The target is a PucR C-terminal helix-turn-helix domain-containing protein from Mycolicibacterium, possibly just one domain of it. The binding site is mostly helical, a hydrophobic patch bordered by polar side chains.

Target sequence: MGLIDPEGAAQFATALLGDLTEEQLSTLRSFLTHHGSQLKVSEALGIHRNTVRKRLAAIESKLAGSLDDPQLRVNAWIALQTLPAT

Starting minibinder, 94 residues: SKLDTSTHTIVRDGVTYAISVDIVRKPRLVYIMITVTDENTGETRHHFFSVPASRKDFVLRARDGDVLVIARIRIVNGEVRVRVRIRKAGPHDQ

Co-folded model of the target and the binder:
């Protein structure tokens, strides 16, 4: 079963997100937590919205997909829950 | 190294299944997550696989309760193509 395969889930999560820096992972987590609101990400991280937009674009480039795509958001959220919280 | 996603809806024995096949290609391995959702109950399960990146045409079998989800994945000219079918799981499917 998918949820009872922690090794497979971790391998998939690392394959999807492993090229992101810790800064990019923090920004992505904030973005998904705030349901795609760049304004709320800007407020939560204490950075300008232009910086949020640039970071999200760099994340999209590494993922080769748009964070406006609901399927990518779901996959990224699942992957983030699988990775160690550090 | 990027995500390829395909989605499929299959009705079998009165149950509607939403199936997502998500593929991340790396230089040595291809990683696959098959997500199966029973749309009547909302129950969702994830199945994980990896294959050598040299494999360009392969079949994955995911037992999901009483059904077997069968995904054929082909990589043609760098593009991912996925076909999915479902059958009743037999006593020897794992």
């Amino acid at each position: 079963m998918g949820l009872i395969d922690p090794e497979g889930a971790a391998q998939f999560a690392t394959a999807l997100l492993g090229d992101l820096t810790e800064e990019q992972l923090s920004t992505l987590r904030s973005f998904l937590t705030h349901h795609g609101s760049q304004l709320k990400v800007s407020e939560a991280l204490g950075i300008h919205r232009n910086t949020v937009r640039k970071r999200l674009a760099a994340i999209e480039s590494k993922l080769a997909g748009s964070l406006d795509d609901p399927q990518l958001r779901v996959n990224a959220w699942i992957a983030l829950q699988t990775l160690p919280a550090t | 190294s990027k995500l390829d996603t395909s989605t499929h809806t299959i009705v079998r024995d009165g149950v509607t299944y939403a199936i997502s096949v998500d593929i991340v290609r790396k230089p040595r391995l291809v990683y696959i997550m098959i997500t199966v959702t029973d749309e009547n109950t909302g129950e969702t399960r994830h199945h994980f696989f990896s294959v050598p990146a040299s494999r360009k045409d392969f079949v994955l079998r995911a037992r999901d309760g009483d059904v077997l989800v069968i995904a054929r994945i082909r990589i043609v000219n760098g593009e991912v193509r996925v076909r999915v079918r479902i059958r009743k799981a037999g006593p020897h499917d794992q």

The binder lays four strands against the target's Phe12, Ala15, Leu16 and Ile78, with the polar Gln71 and Asn75 alongside. Each mutant carries two edits to the binder and is compared with the incumbent, the best design so far. Every structure and binding verdict here comes from computation, not experiment.

## Mutant 1: Positions 5 and 48

What happens with Thr5 to Trp and Phe48 to Leu?

Prediction: The mutant ranks far worse. In the incumbent, Thr5 on strand 1 rests against the target's Gln71, while Phe48 on strand 4 covers its Asp5, Gly8, Ala9 and Phe12. The mutant cannot be placed reliably, but Trp may be too bulky, or Leu may cover too little.

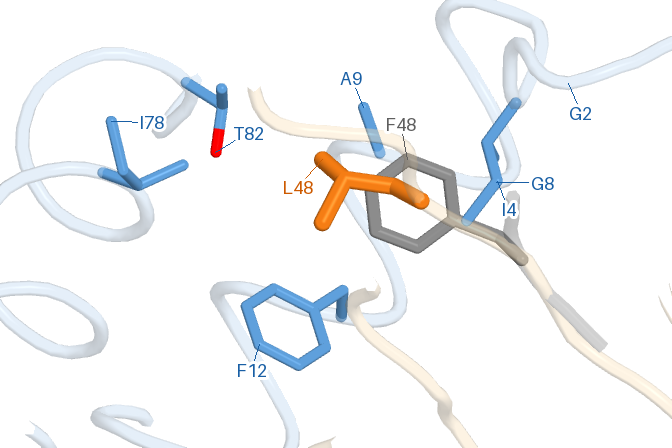
Phe48 to Leu near the target's Gly8, Ala9 and Phe12, with the old side chain gray, the new one orange and target residues blue. Throughout, dashed lines are the polar contacts of just the one model drawn; the description keeps to bonds found in a majority of the models.

## Mutant 2: Positions 24 and 31

How about Val24 to Met and Tyr31 to Trp?

Prediction: Predicted affinity is lower. Val24 on strand 2 nestles among the target's Phe12, Ala15 and Leu16, and Tyr31 on strand 3 lies against its Gln11 and Ala15. Both replacements are larger and might crowd that helix, though the new binding mode is uncertain.

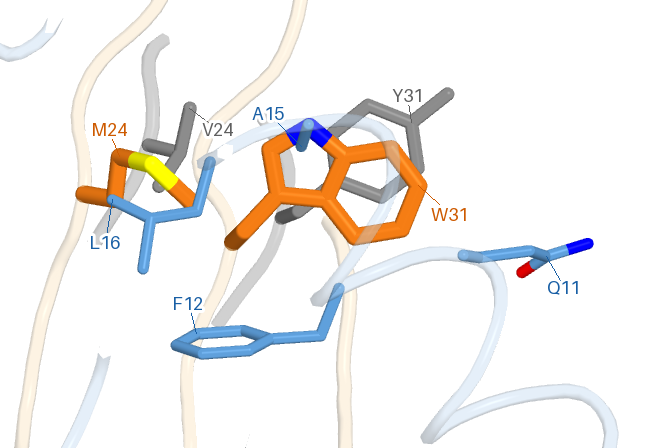
Val24 to Met and Tyr31 to Trp beside the target's Gln11, Phe12, Ala15 and Leu16.

## Mutant 3: Positions 31 and 48

What if Tyr31 to Arg accompanies Phe48 to Leu?

Prediction: The mutant is far less likely to bind, by the model. Two aromatic rings leave the helix carrying the target's Phe12, and no dependable pose emerges. Flat rings may suit its small Gly and Ala residues better than a branched or charged chain.

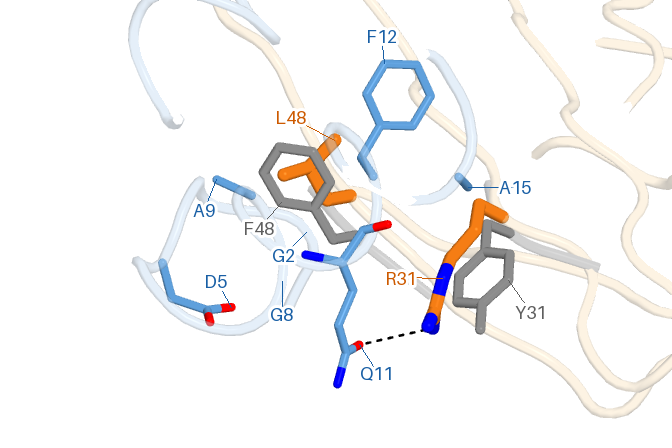
Tyr31 to Arg and Phe48 to Leu near the target's Gly8, Gln11, Phe12 and Ala15.

## Mutant 4: Positions 2 and 22

Where do Lys2 to Pro and Asp22 to Glu lead?

Prediction: Predicted affinity decreases sharply. Lys2 on strand 1 hydrogen-bonds to the backbone of the target's Lys62, and Asp22 on strand 2 to its Asn75. With the new pose unresolved, one can only infer that Pro disturbs the strand or the longer Glu fits poorly.

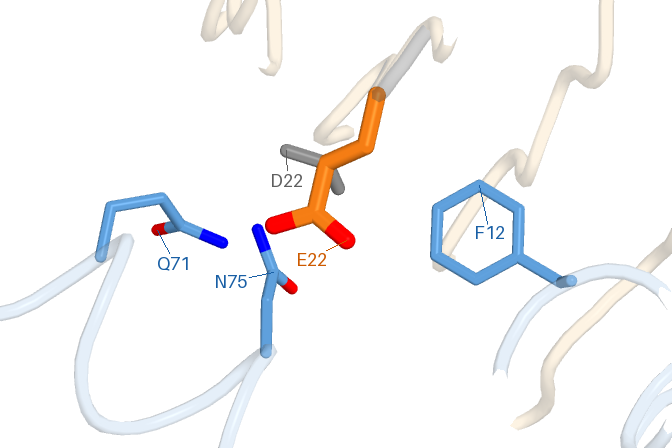
Asp22 to Glu, overlaid on the incumbent's pose, near the target's Gln71 and Asn75.

## Mutant 5: Positions 3 and 48

What comes of Leu3 to Val and Phe48 to Thr?

Prediction: This pair ranks much worse. The binder's Leu3, on strand 1, reaches the target's Leu16, Leu72 and Asn75. Shrinking both it and Phe48 probably gives up hydrophobic burial, although the mutant's contacts cannot be trusted.

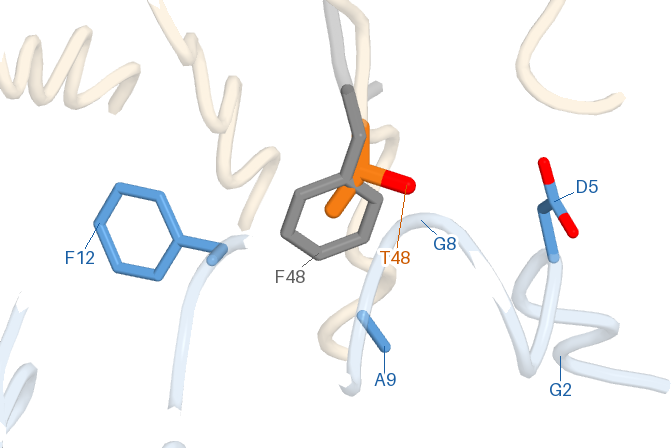
Phe48 to Thr opposite the target's Gly8, Ala9 and Phe12.

## Mutant 6: Positions 7 and 33

And Thr7 to Leu with Met33 to Ala?

Prediction: Predicted affinity is far higher, and this mutant becomes the incumbent. On strand 1, Thr7 only grazes the target's Gln71, whereas Leu7 settles against it, plausibly covering the nonpolar part of that side chain. Ala33 on strand 3 keeps Met's contact with the target's Phe12, which the binder's Tyr31 now reaches too. The binder's Ser20 loses a hydrogen bond to Gln71. Neither edit can be credited alone.

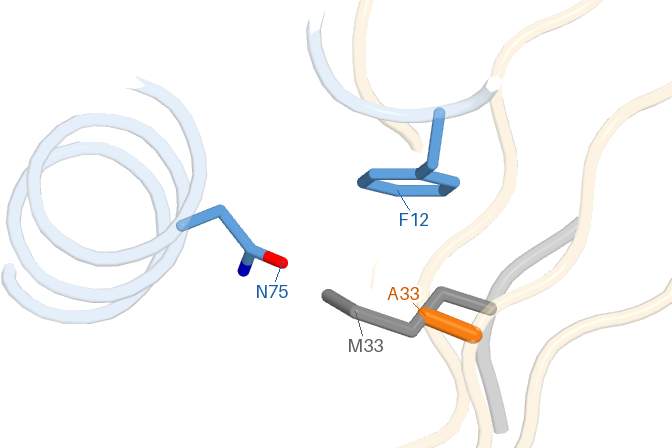
Met33 to Ala beside the target's Phe12 and Asn75.

## Mutant 7: Positions 7 and 45

How do Leu7 to Phe and Arg45 to Phe fare?

Prediction: The ranking is far worse. Phe7 hardly meets the target's Gln71, perhaps because a rigid ring cannot follow Leu's shape. On strand 4, Arg45 brushes the target's Leu3, while Phe45 lies against its Gly2, apparently without making up the loss.

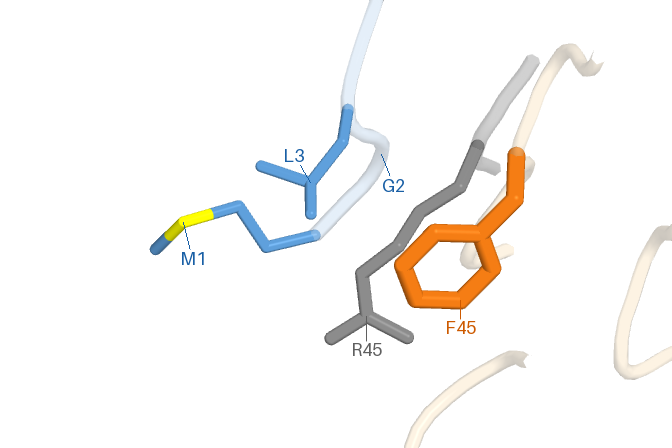
Arg45 to Phe near the target's Met1, Gly2 and Leu3.

## Mutant 8: Positions 1 and 32

What follows from Ser1 to Trp and Ile32 to Asn?

Prediction: Binding is much less likely, by the model. The terminal Ser1 skims the target's Leu63, Ala64 and Gly65, and Ile32 on strand 3 skims its Phe12. Such faint contacts do not explain the drop, and the new pose is unreliable. Asn, a poor strand former, might weaken the binder's fold.

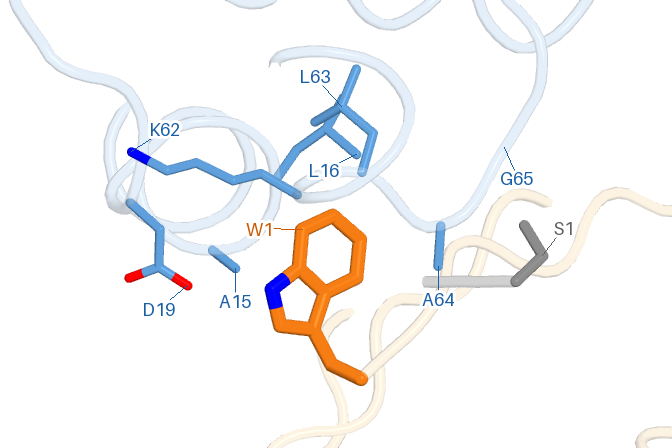
Ser1 to Trp, overlaid on the incumbent's pose, near the target's Leu63, Ala64 and Gly65.

## Mutant 9: Positions 22 and 24

What about Asp22 to Trp plus Val24 to Met?

Prediction: Predicted affinity is far lower. Asp22 hydrogen-bonds to the target's Asn75, and Val24 sits against its hydrophobic patch. Enlarging both may hold strand 2 away from the surface, though no convincing complex is available to show it.

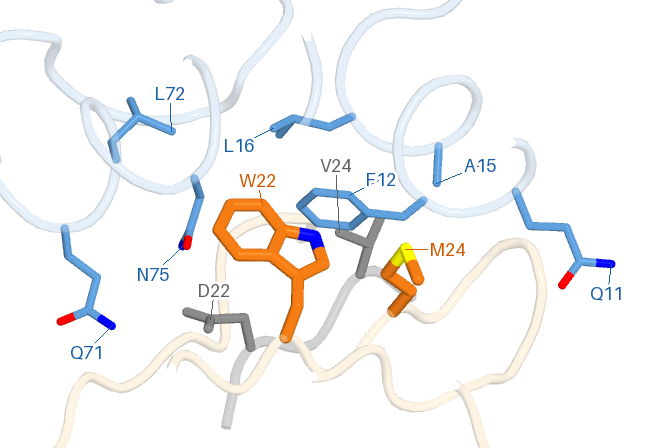
Asp22 to Trp and Val24 to Met facing the target's Phe12, Leu16 and Asn75.

## Mutant 10: Positions 20 and 24

How does Ser20 to Gln with Val24 to Trp compare?

Prediction: It ranks far worse. Ser20 on strand 2 now has only marginal contact with the target's Gln71, while Val24 meets its Phe12, Ala15 and Leu16. The mutant's placement is doubtful, but Trp could well overfill Val's space.

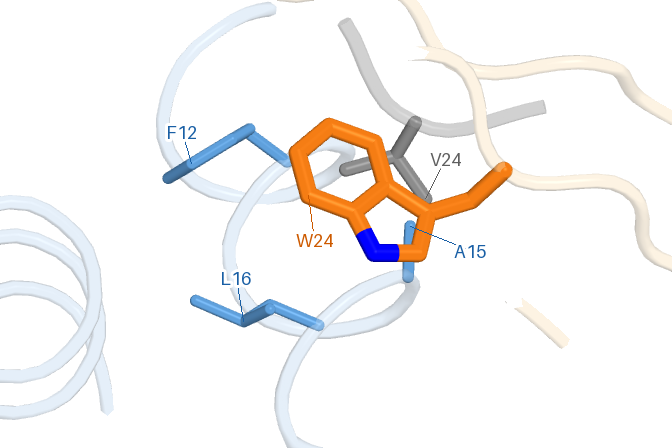
Val24 to Trp beside the target's Phe12, Ala15 and Leu16.

## Mutant 11: Positions 22 and 26

What do Asp22 to Gln and Lys26 to Arg do?

Prediction: Predicted affinity decreases steeply. Gln22 keeps the hydrogen bond to the target's Asn75, but the binder's Leu3 loses touch with that residue. In a loop, Arg26 keeps Lys's hydrogen bond to the target's Ala15 backbone and adds a salt bridge to Asp19, yet no longer rests against Ala15. The longer side chains may preserve polar bonds at the expense of close packing.

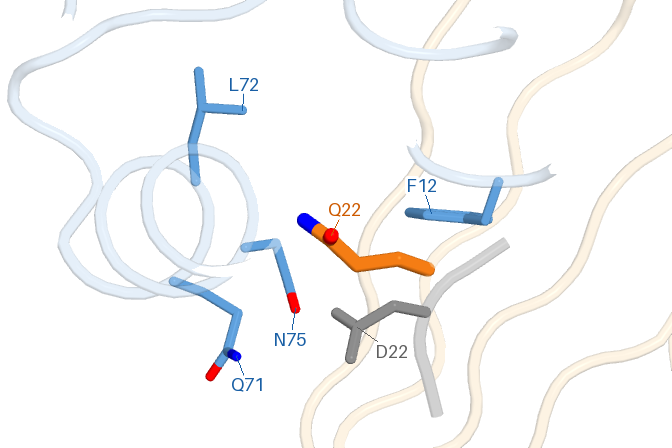
Asp22 to Gln near the target's Gln71, Leu72 and Asn75.

## Mutant 12: Positions 5 and 26

What if the edits are Thr5 to His and Lys26 to Thr?

Prediction: The model finds this mutant far less likely to bind, and cannot settle its position. Thr is probably too short to reach the target's Ala15 backbone as Lys26 does. His may also fit less well than the compact Thr5 beside the target's Gln71.

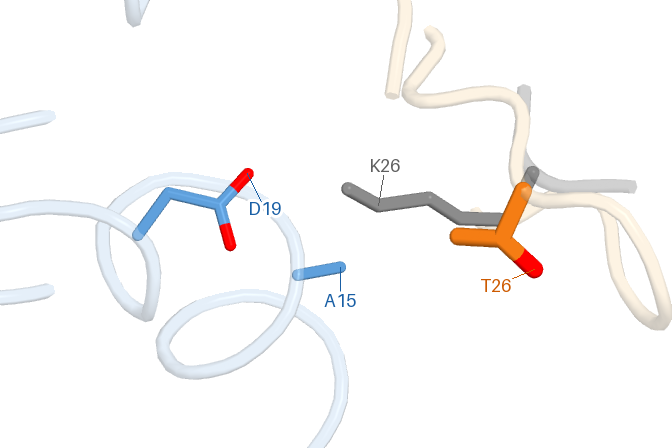
Lys26 to Thr near the target's Ala15 and Asp19.

## Mutant 13: Positions 3 and 48

Where do Leu3 to Met and Phe48 to Arg land?

Prediction: They rank much worse, with no trustworthy pose. The binder's Leu3 contacts the target's Leu72 and Asn75, and Phe48 covers its Gly8, Ala9 and Phe12. Arg would bring charge to a nonpolar patch, while flexible Met may fit less snugly than Leu.

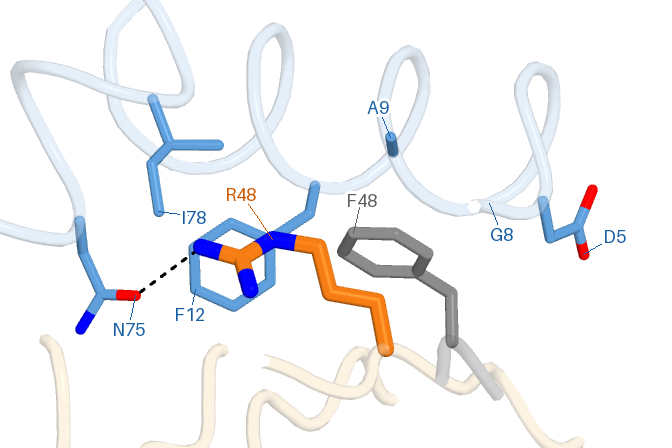
Phe48 to Arg opposite the target's Gly8, Ala9 and Phe12.

## Mutant 14: Positions 7 and 33

What results from Leu7 to Met and Ala33 to Leu?

Prediction: Predicted affinity is much lower. Met7 still meets the target's Gln71, and Leu33 its Phe12. The binder's Tyr31 loses Phe12, while its Lys2 gains the target's Ala64. These modest shifts do not explain so large a drop.

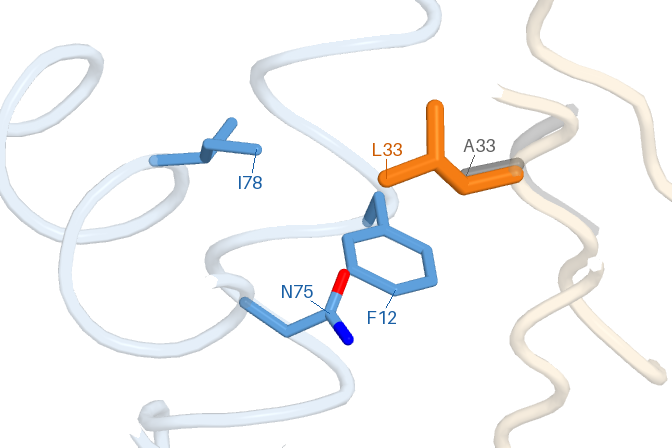
Ala33 to Leu near the target's Phe12, Asn75 and Ile78.

## Mutant 15: Positions 7 and 24

How about Leu7 to His with Val24 to Phe?

Prediction: The mutant ranks far worse. Rings replace aliphatic side chains against the target's Gln71 and its Phe12, Ala15 and Leu16 patch. The pose is uncertain, but every larger residue tried at position 24 has accompanied a loss, suggesting limited room.

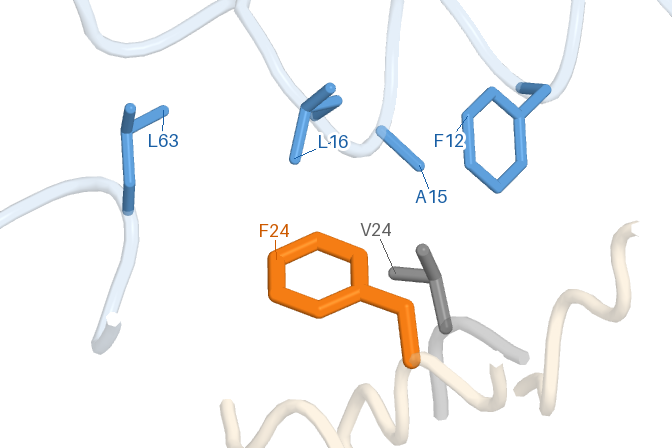
Val24 to Phe beside the target's Phe12, Ala15 and Leu16.

## Mutant 16: Positions 33 and 38

What happens with Ala33 to Met and Asp38 to Asn?

Prediction: Predicted affinity increases, making this the incumbent. The restored Met33 contacts the target's Phe12, as Ala did, and its unbranched chain may fit more easily than Leu. Position 38 on strand 3 has no lasting target contact before or after. Tyr31 and Lys2 shift their contacts just as in mutant 14, so those changes cannot explain the gain.

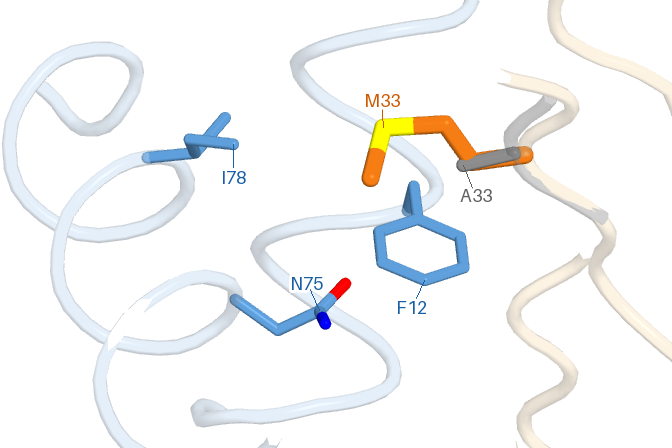
Ala33 to Met near the target's Phe12, Asn75 and Ile78.

## Mutant 17: Positions 2 and 22

What comes of Lys2 to Arg and Asp22 to Asn?

Prediction: The mutant ranks better and takes over as incumbent. Asn22 keeps Asp's size and its hydrogen bond to the target's Asn75, without the charge. Arg2 only brushes the target's Leu63 and Ala64, where Lys lay against Ala64. The binder's Ser1 now contacts the target's Leu16 and hydrogen-bonds to its backbone. That new anchor may help, though the two edits' effects cannot be separated.

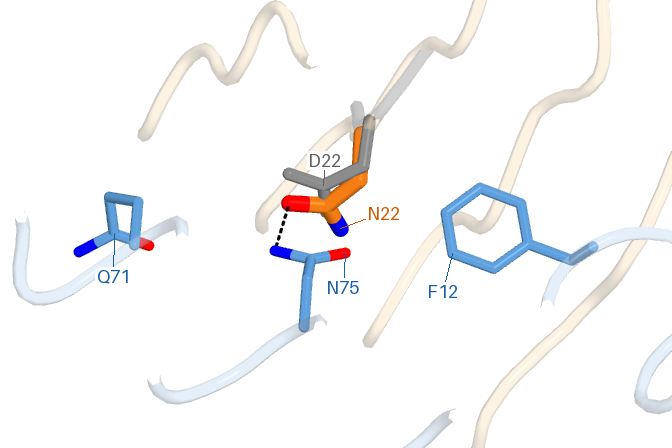
Asp22 to Asn near the target's Gln71 and Asn75.

## The best design

Mutant 17 ranks best, far above the start, with a confidently predicted interface. It carries Lys2 to Arg, Thr7 to Leu, Asp22 to Asn and Asp38 to Asn, with position 33 back at Met.

Final sequence: SRLDTSLHTIVRDGVTYAISVNIVRKPRLVYIMITVTNENTGETRHHFFSVPASRKDFVLRARDGDVLVIARIRIVNGEVRVRVRIRKAGPHDQ

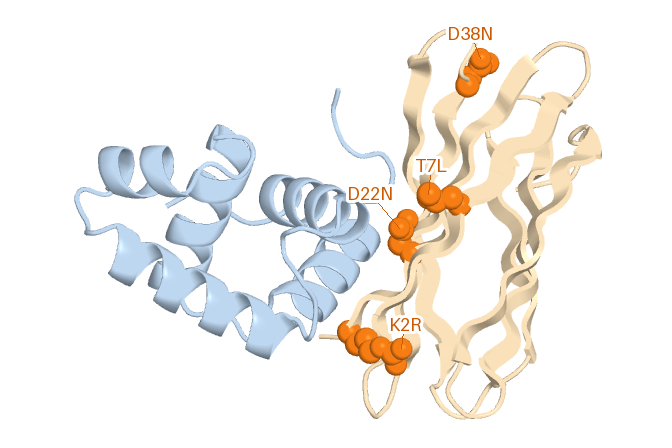
The whole final complex, with the target pale blue, the binder pale orange and side chains that differ from the start as orange spheres.

## What this target wants

Because edits come in pairs, preferences at single positions are inferences. Around the target's Phe12, the predictions favor a well-fitted hydrophobic cover: compact Val24, aromatic Tyr31 and Phe48, and Met33, though Ala also works there in the model. The binder's Met33 and His46 reach the target's Ile78, and its Leu3 covers Leu72.

On the polar side, they favor Thr5 and Leu7 against the target's Gln71, and a short hydrogen-bonding residue, Asn or Asp, at position 22 facing its Asn75. The binder's Lys26 and Ser1 bond to the target's backbone around Ala15, with Lys26 also pairing with Asp19.

The predictions disfavor enlarging positions 5, 22 or 24, putting a ring at 7, and replacing Phe48 with a smaller or charged side chain.